Nanobody substitutions against a JetD C-terminal domain protein

The target was the Wadjet protein JetD C-terminal domain-containing protein from Microcoleus anatoxicus, possibly one domain of it.

Target sequence: MQQTPLYYWGDLDAQGFEILSQFRGYFPQTRSLFMDRTTFDRFFENDEGSVSHVAVALHLTPEEQAGYDLVKEHNWRLEQEKIPQRYVLERLPALLREE

Starting nanobody, numbered sequentially along the chain: QVQLQESGGGLVQAGGSLRLSCAASGTIAKIDIEGWYRQAPGKEREFVATINRDGTTNYADSVKGRFTISRDNAKNTVYLQMNSLKPEDTAVYYCAVLLRIGDYYHVAFIYWGQGTQVTVSS

In silico complex, binder last:
């Protein structure tokens, strides 16, 4: 199947994490990018998300699950486009070394 | 799959210039961002310069004004013109591409080249 690292980077909202979970079901090696609490806290501007009624267990790491629970409980959204590209580019090498 | 071949590294005196090239081949239609990273001995790999599909460029503060990234779409090749080189620029330089898949979410593969050594002597 895949030996190439596979990264997912969605909006930080309930649907973004739910899609990450679905994608990880097909590709267990999937790693999320920039969906962490530090990124959320730095760039969140009180945007409202879309309400989620998903009740099933998700394929998320403990940190991803905490982020999901937070944004789902408060119906929050950090659109991926609000994260400056410079922030992303500077942090890519650290993520890739963990492979 | 994308394959990257770097070239243009070498030994140069401080104040000199080098031009790095990165030729991309394979499944390249969806390359979104292309660029250069570098890693000095004992240090973390760091961002140097990128160029987006729309031509927008980004540079690390340490290289602004000295390095210029450009792209030749006909050759699927990205260049890094490095002027006014300093010993601090000594590193292995890696070409990198981000290949975007789909429109809904930013699912991506990130590919790295093998690297090319740049050594700047004082």
């Amino acid at each position: 199947m895949q030996q190439t690292p596979l990264y997912y980077w969605g909006d930080l909202d309930a649907q973004g994490f739910e899609i990450l979970s679905q994608f990880r079901g097909y590709f267990p090696q999937t790693r999320s990018l920039f969906m962490d609490r530090t990124t959320f806290d730095r760039f969140f501007e009180n945007d409202e998300g879309s309400v989620s009624h998903v009740a099933v267990a998700l394929h998320l790491t403990p940190e991803e699950q905490a982020g999901y629970d937070l944004v789902k409980e408060h119906n929050w959204r950090l659109e991926q486009e609000k994260i400056p590209q410079r922030y992303v580019l500077e942090r890519l090498p650290a993520l890739l070394r963990e492979e | 799959q994308v394959q990257l071949q770097e070239s243009g590294g070498g030994l140069v005196q401080a104040g000199g210039s080098l031009r790095l090239s990165c030729a991309a081949s394979g499944t390249i239609a969806k390359i979104d961002i292309e660029g250069w990273y570098r890693q000095a001995p004992g240090k973390e790999r760091e961002f140097v310069a990128t160029i987006n599909r729309d031509g927008t460029t980004n540079y690390a503060d340490s290289v602004k004004g000295r390095f210029t990234i450009s792209r030749d779409n006909a050759k699927n090749t990205v260049y890094l013109q490095m002027n006014s080189l300093k010993p601090e620029d000594t590193a292995v330089y890696y070409c990198a591409v981000l290949l975007r898949i789909g429109d809904y979410y930013h699912v991506a593969f990130i590919y790295w080249g093998q690297g090319t050594q740049v050594t700047v002597s004082s």

All structures and binding outcomes here were computed, and nothing was measured.

The first mutant, Thr50→Ile/Asn58→Gln/Tyr59→Thr/Ile110→Ala, had lower predicted target engagement than the starting design, which remained the baseline. In that design, CDR2 residues Thr50, Asn58 and Tyr59 met the target helix carrying Gln85, Arg86 and Leu89, while Ile110 in CDR3 lay against target Tyr7 and Leu92. The mutant could not be placed reliably, so no single substitution could be blamed.

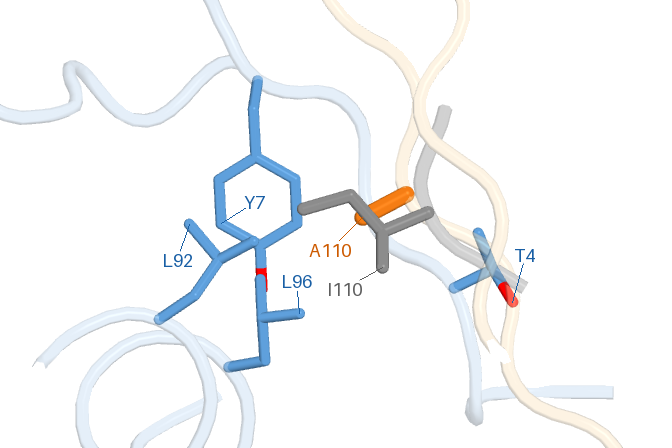
Ile110→Ala near target Thr4, Tyr7, Leu92 and Leu96, with the old side chain gray, the new one orange and target residues blue. In every panel, a dashed line is a polar contact in that particular model; the text goes by what most predictions agree on, which may be fewer bonds.

After Asn58→Tyr, the binder was predicted to hold the target more tightly than the baseline did. Asn58 had hydrogen-bonded to target Gln85 and touched Leu89, whereas the tyrosine rested against both. The salt bridge from framework Asp61 to target Arg86 was lost. Covering this helix with a ring apparently outweighed both polar contacts, and the mutant became the baseline.

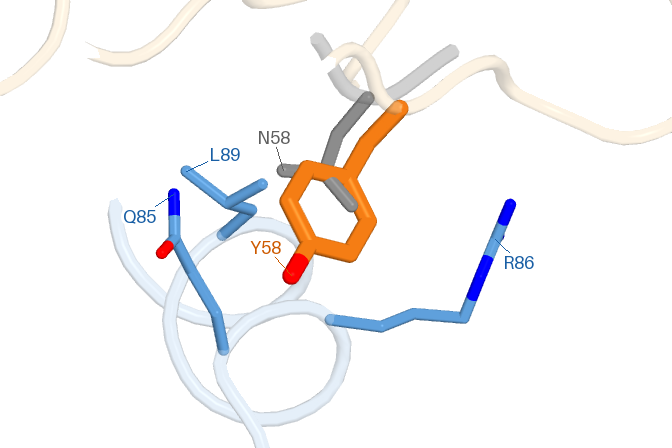
Asn58→Tyr beside target Gln85, Arg86 and Leu89.

With Thr50→Tyr/Tyr58→Gln/Arg100→Leu/Tyr105→His, the binder's predicted rank was level with the baseline. Tyr50 kept the contact with target Leu89 and added a hydrogen bond to Gln85, while Gln58 left both and only grazed Arg86. In CDR3, Leu100 lost the arginine's contact with target Trp9, and His105 met Tyr8 and Ile19 as the tyrosine had. Gains and losses may have cancelled, and the baseline was kept.

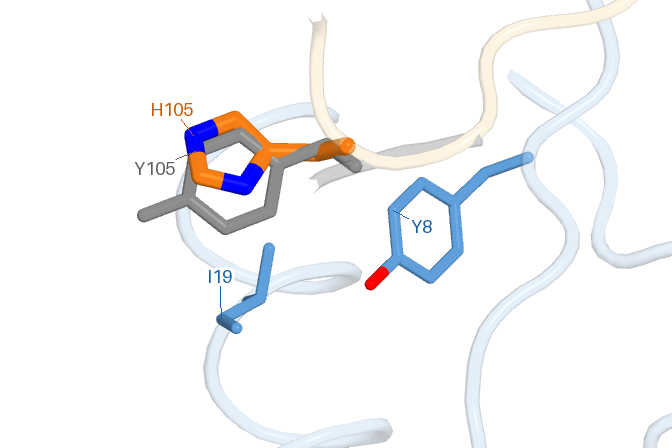
Tyr105→His beside target Tyr8 and Ile19.

Tyr105→Leu/Val107→Asn/Phe109→Met/Tyr111→Phe, all in CDR3, reduced predicted engagement and was discarded. Leu105 only brushed target Tyr8, and the other three made no lasting contact. Val107 had sat against target Leu6 and Phe23, and Phe109 against Thr4 and Leu6. A polar amide facing that hydrophobic patch was a plausible cause, though it was not tested alone.

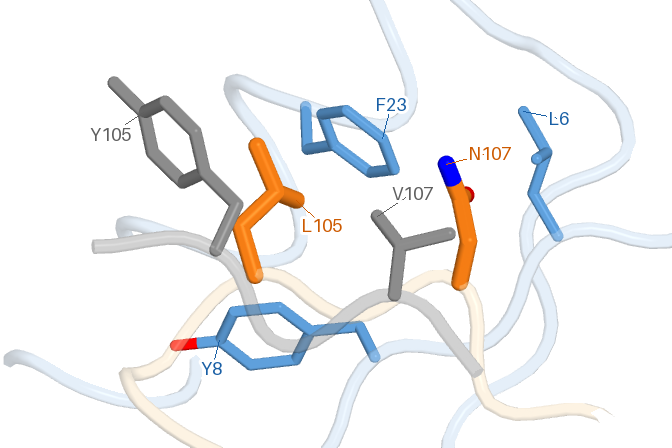
Val107→Asn and Tyr105→Leu near target Leu6, Tyr8 and Phe23, with the old binder overlaid on the new pose.

After Tyr105→Phe, the modelled grip was about as tight as before, and the baseline stood. Without its hydroxyl, the ring no longer stayed against target Tyr8 and Ile19, while binder His106 picked up target Gly10. The contacts at position 105 therefore seemed dispensable.

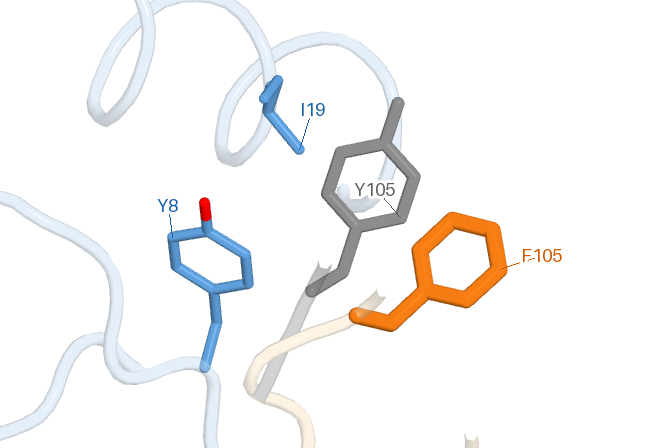
Tyr105→Phe near target Tyr8 and Ile19.

With His106→Gly/Val107→Ile, the binder was predicted to rank above the baseline, and it took its place. Gly106 gave up the histidine's side-chain contacts with target Trp9 and Gln80 but kept the backbone hydrogen bond to Trp9. Ile107 met target Leu6 and Phe23, as valine had. The contacts did not explain the gain, although glycine may have eased the backbone pairing.

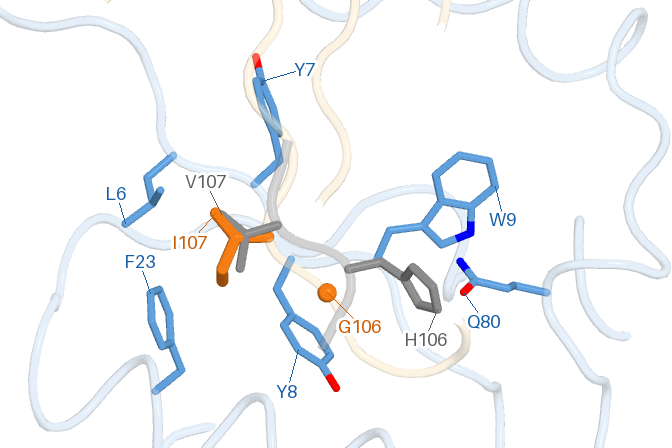
His106→Gly and Val107→Ile among target Leu6, Tyr7, Tyr8, Trp9, Phe23 and Gln80.

Thr50→Leu sharply reduced predicted engagement and was dropped. Thr50 had rested against target Leu89, but with leucine there was no dependable model of the complex. Size alone was an unlikely reason, since tyrosine had been accommodated in an earlier combination. The branched shape of leucine may have fitted poorly.

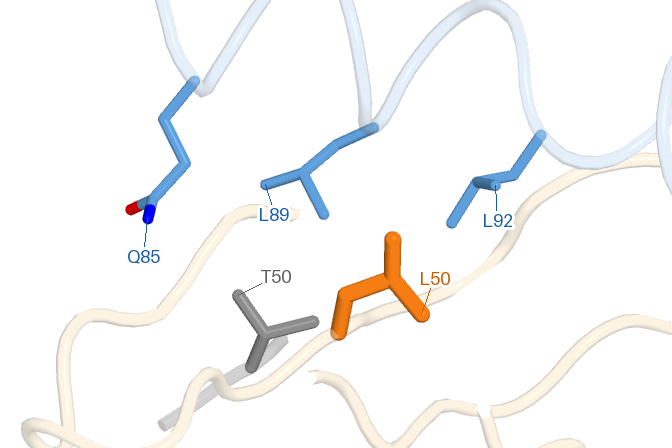
Thr50→Leu near target Gln85, Leu89 and Leu92.

After Tyr58→Met/Tyr59→Asp, the binder was expected to hold on about as tightly as the baseline, which was retained. Met58 lay against target Arg86, where the tyrosine had covered Gln85 and Leu89. Asp59 kept the backbone hydrogen bond to Arg86, but its negative charge yielded no salt bridge.

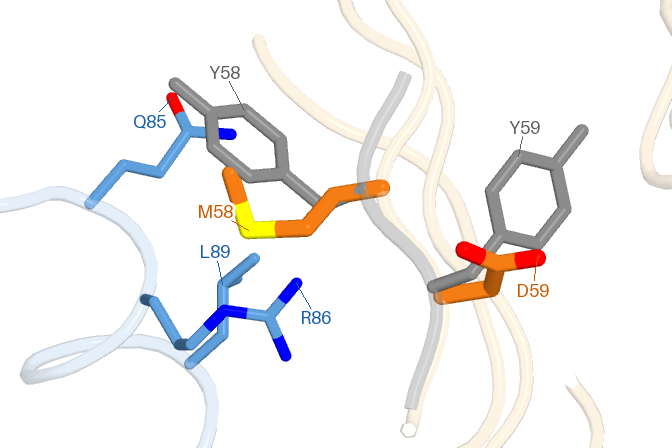
Tyr58→Met and Tyr59→Asp near target Gln85, Arg86 and Leu89.

With Gly106→Ser, the binder ranked alongside the baseline in prediction, so glycine stayed. Serine preserved the backbone pairing with target Trp9 and added a side-chain hydrogen bond to that residue's backbone. Binder Tyr104 also gained a hydrogen bond to target Gln80. A small side chain evidently fitted, but the extra bonds brought no clear benefit.

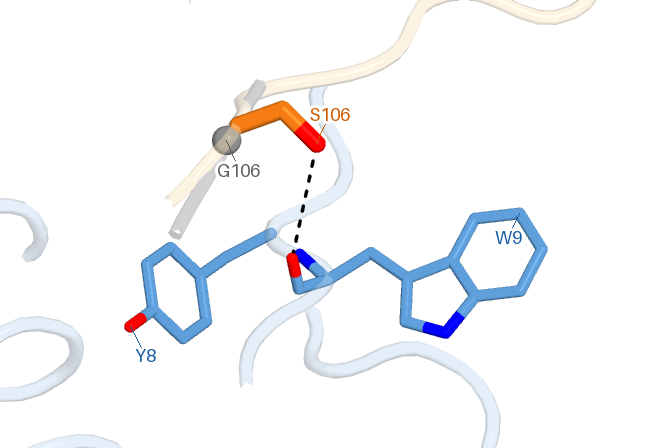
Gly106→Ser beside target Tyr8 and Trp9.

Tyr59→Trp left predicted engagement comparable to the baseline and was not adopted. Like tyrosine and aspartate, tryptophan bonded to target Arg86 through its backbone, which probably explained why such different side chains were tolerated.

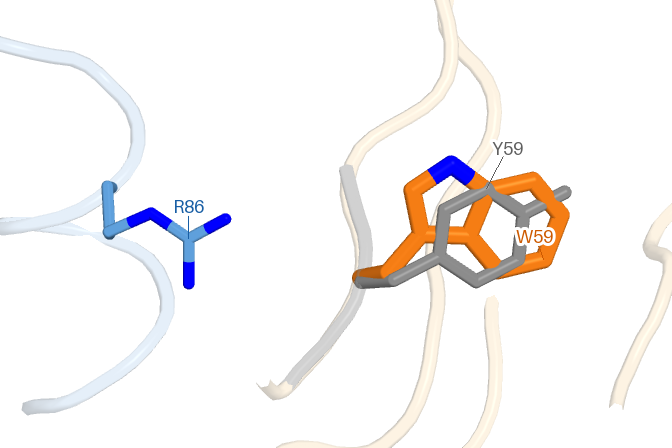
Tyr59→Trp beside target Arg86.

After Thr56→Ile/Ala108→Tyr/Phe109→Ala/Ile110→Leu, the predicted hold was tighter, and this mutant became the baseline. Tyr108 kept the backbone hydrogen bond to target Tyr7, and Leu110 kept the side-chain contact with it. Ala109 lost the phenylalanine's contact with target Leu6 and just reached Pro5. Position 56 in CDR2 made no stable contact before or after. The source of the gain was not evident from these contacts.

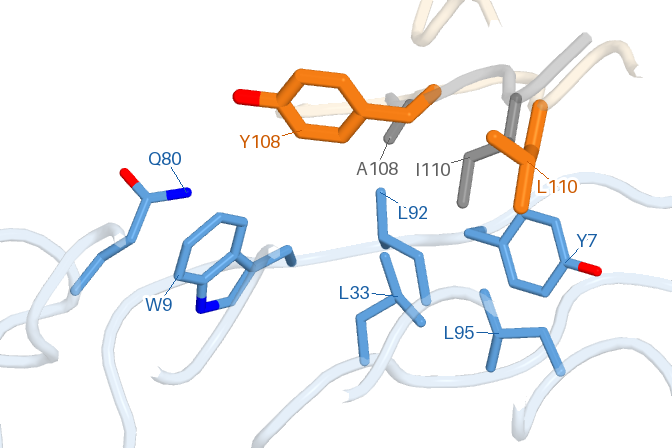
Ile110→Leu and Ala108→Tyr among target Tyr7, Trp9, Leu33, Gln80, Leu92 and Leu95.

With Asp54→Gly/Tyr58→Val/Gly102→Pro/Tyr105→Arg, the binder was predicted to outrank the baseline, and all four were carried forward. Val58 touched target Leu89 and Glu90, where the tyrosine had by then met only Leu89, and the backbone of binder Thr57 gained a hydrogen bond to target Arg86. Positions 54 and 102 stayed clear of the target, and Arg105 skimmed target Tyr8 as the tyrosine had. CDR2 may have settled better against the helix, but no substitution was isolated.

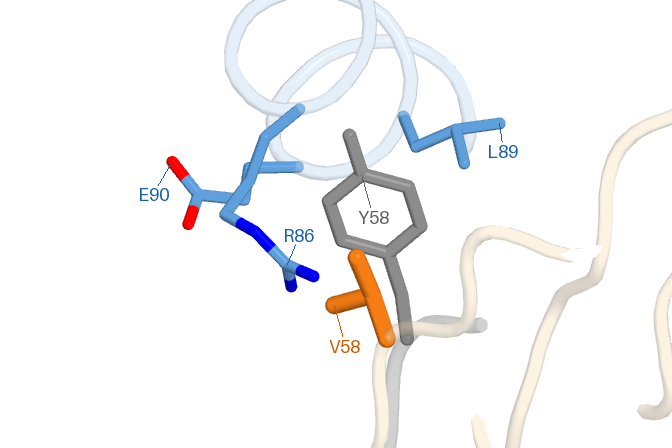
Tyr58→Val near target Arg86, Leu89 and Glu90, with the old binder overlaid on the new pose.

Tyr111→Phe had little effect on predicted engagement, and the baseline was unchanged. Both rings lay against target Thr4, suggesting that the hydroxyl added little.

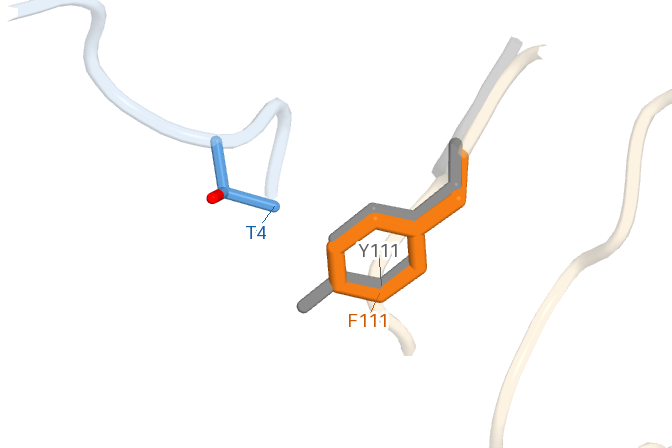
Tyr111→Phe beside target Thr4.

After Thr50→Pro/Asn52→Val/Ala109→Val/Leu110→Val, the binder was predicted to hold on more loosely, and the mutant was set aside. Pro50 still touched target Leu89, and Val109 gained firmer contact with Thr4. However, Val52 in CDR2 could not form the asparagine's hydrogen bond to target Gln85. Val110 kept only target Tyr7, losing the leucine's contacts with Pro5 and Leu96 and its backbone bond to Pro5. Either loss could have contributed.

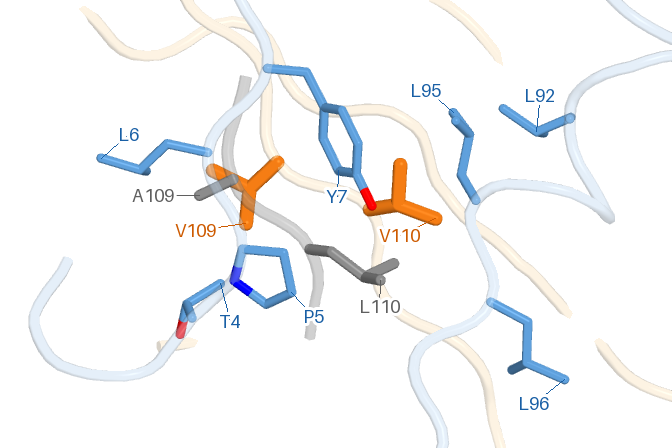
Leu110→Val and Ala109→Val among target Thr4, Pro5, Leu6, Tyr7, Leu92, Leu95 and Leu96.

With Ile107→Val, the predicted rank was about that of the baseline, so isoleucine remained. The shorter side chain kept target Phe23 but no longer reached Tyr8. This hinted that the earlier gain from His106→Gly/Val107→Ile owed more to the glycine, although the background had since changed.

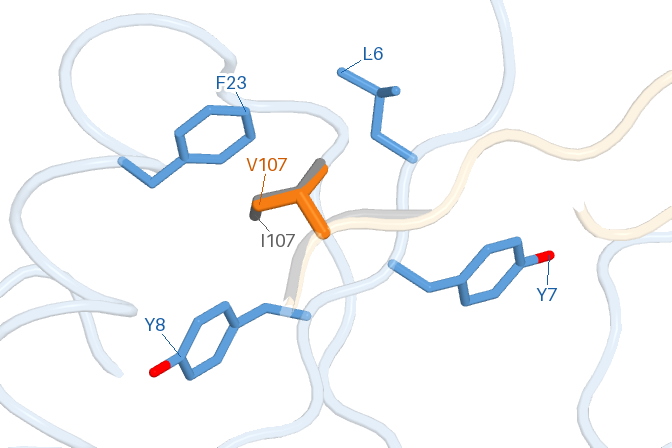
Ile107→Val near target Leu6, Tyr7, Tyr8 and Phe23.

Asn52→Ala/Gly106→His greatly reduced predicted engagement and was not kept. Ala52 touched target Gln85 and Leu89 but lacked the hydrogen bond to Gln85. His106 kept the backbone pairing with target Trp9 and added contacts with Tyr8, Trp9 and Gly10, and framework Arg45 gained a salt bridge to target Glu99. These additions did not compensate. The lost bond and crowding by histidine were both possible causes, consistent with the earlier mutants at these positions.

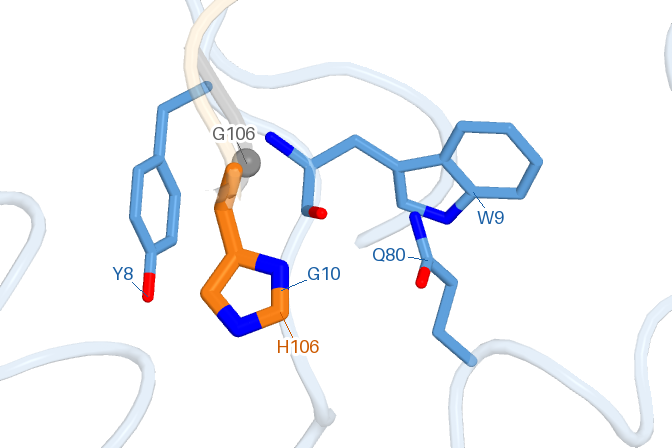
Gly106→His among target Tyr8, Trp9, Gly10 and Gln80.

The best design carried Asp54→Gly/Thr56→Ile/Asn58→Val/Gly102→Pro/Tyr105→Arg/His106→Gly/Val107→Ile/Ala108→Tyr/Phe109→Ala/Ile110→Leu. It was predicted to bind far better than the starting nanobody, with a confidently modelled interface.

Final sequence: QVQLQESGGGLVQAGGSLRLSCAASGTIAKIDIEGWYRQAPGKEREFVATINRGGITVYADSVKGRFTISRDNAKNTVYLQMNSLKPEDTAVYYCAVLLRIPDYRGIYALYWGQGTQVTVSS

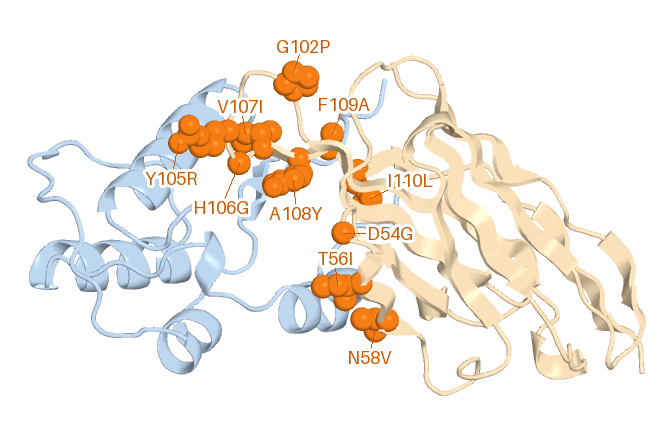
The final complex, with the target pale blue, the binder pale orange and side chains that differ from the start as orange spheres.

The predictions favored a binder that engaged two surfaces. Along the target's N-terminal strand, CDR3 positions 106, 108 and 110 made backbone hydrogen bonds to target Trp9, Tyr7 and Pro5. The preferred side chains were glycine or serine at 106, isoleucine or valine at 107 against target Phe23, and leucine at 110 against target Pro5, Tyr7 and Leu96. On the helical face, binder Ile33, Thr50, Ile56 and Val58 surrounded target Leu89, Asn52 bonded to target Gln85, and framework Tyr37 and Phe47 covered target Pro93. Position 58 did best with a hydrophobic or aromatic residue, while 59 and 105 were permissive.

The clearest thing the predictions disfavored was leucine at 50. Replacing Asn52, making 107 polar, shortening 110 and restoring histidine at 106 also accompanied weaker predicted binding, though only in combination with other substitutions. Added hydrogen bonds or salt bridges did not by themselves signal a better design.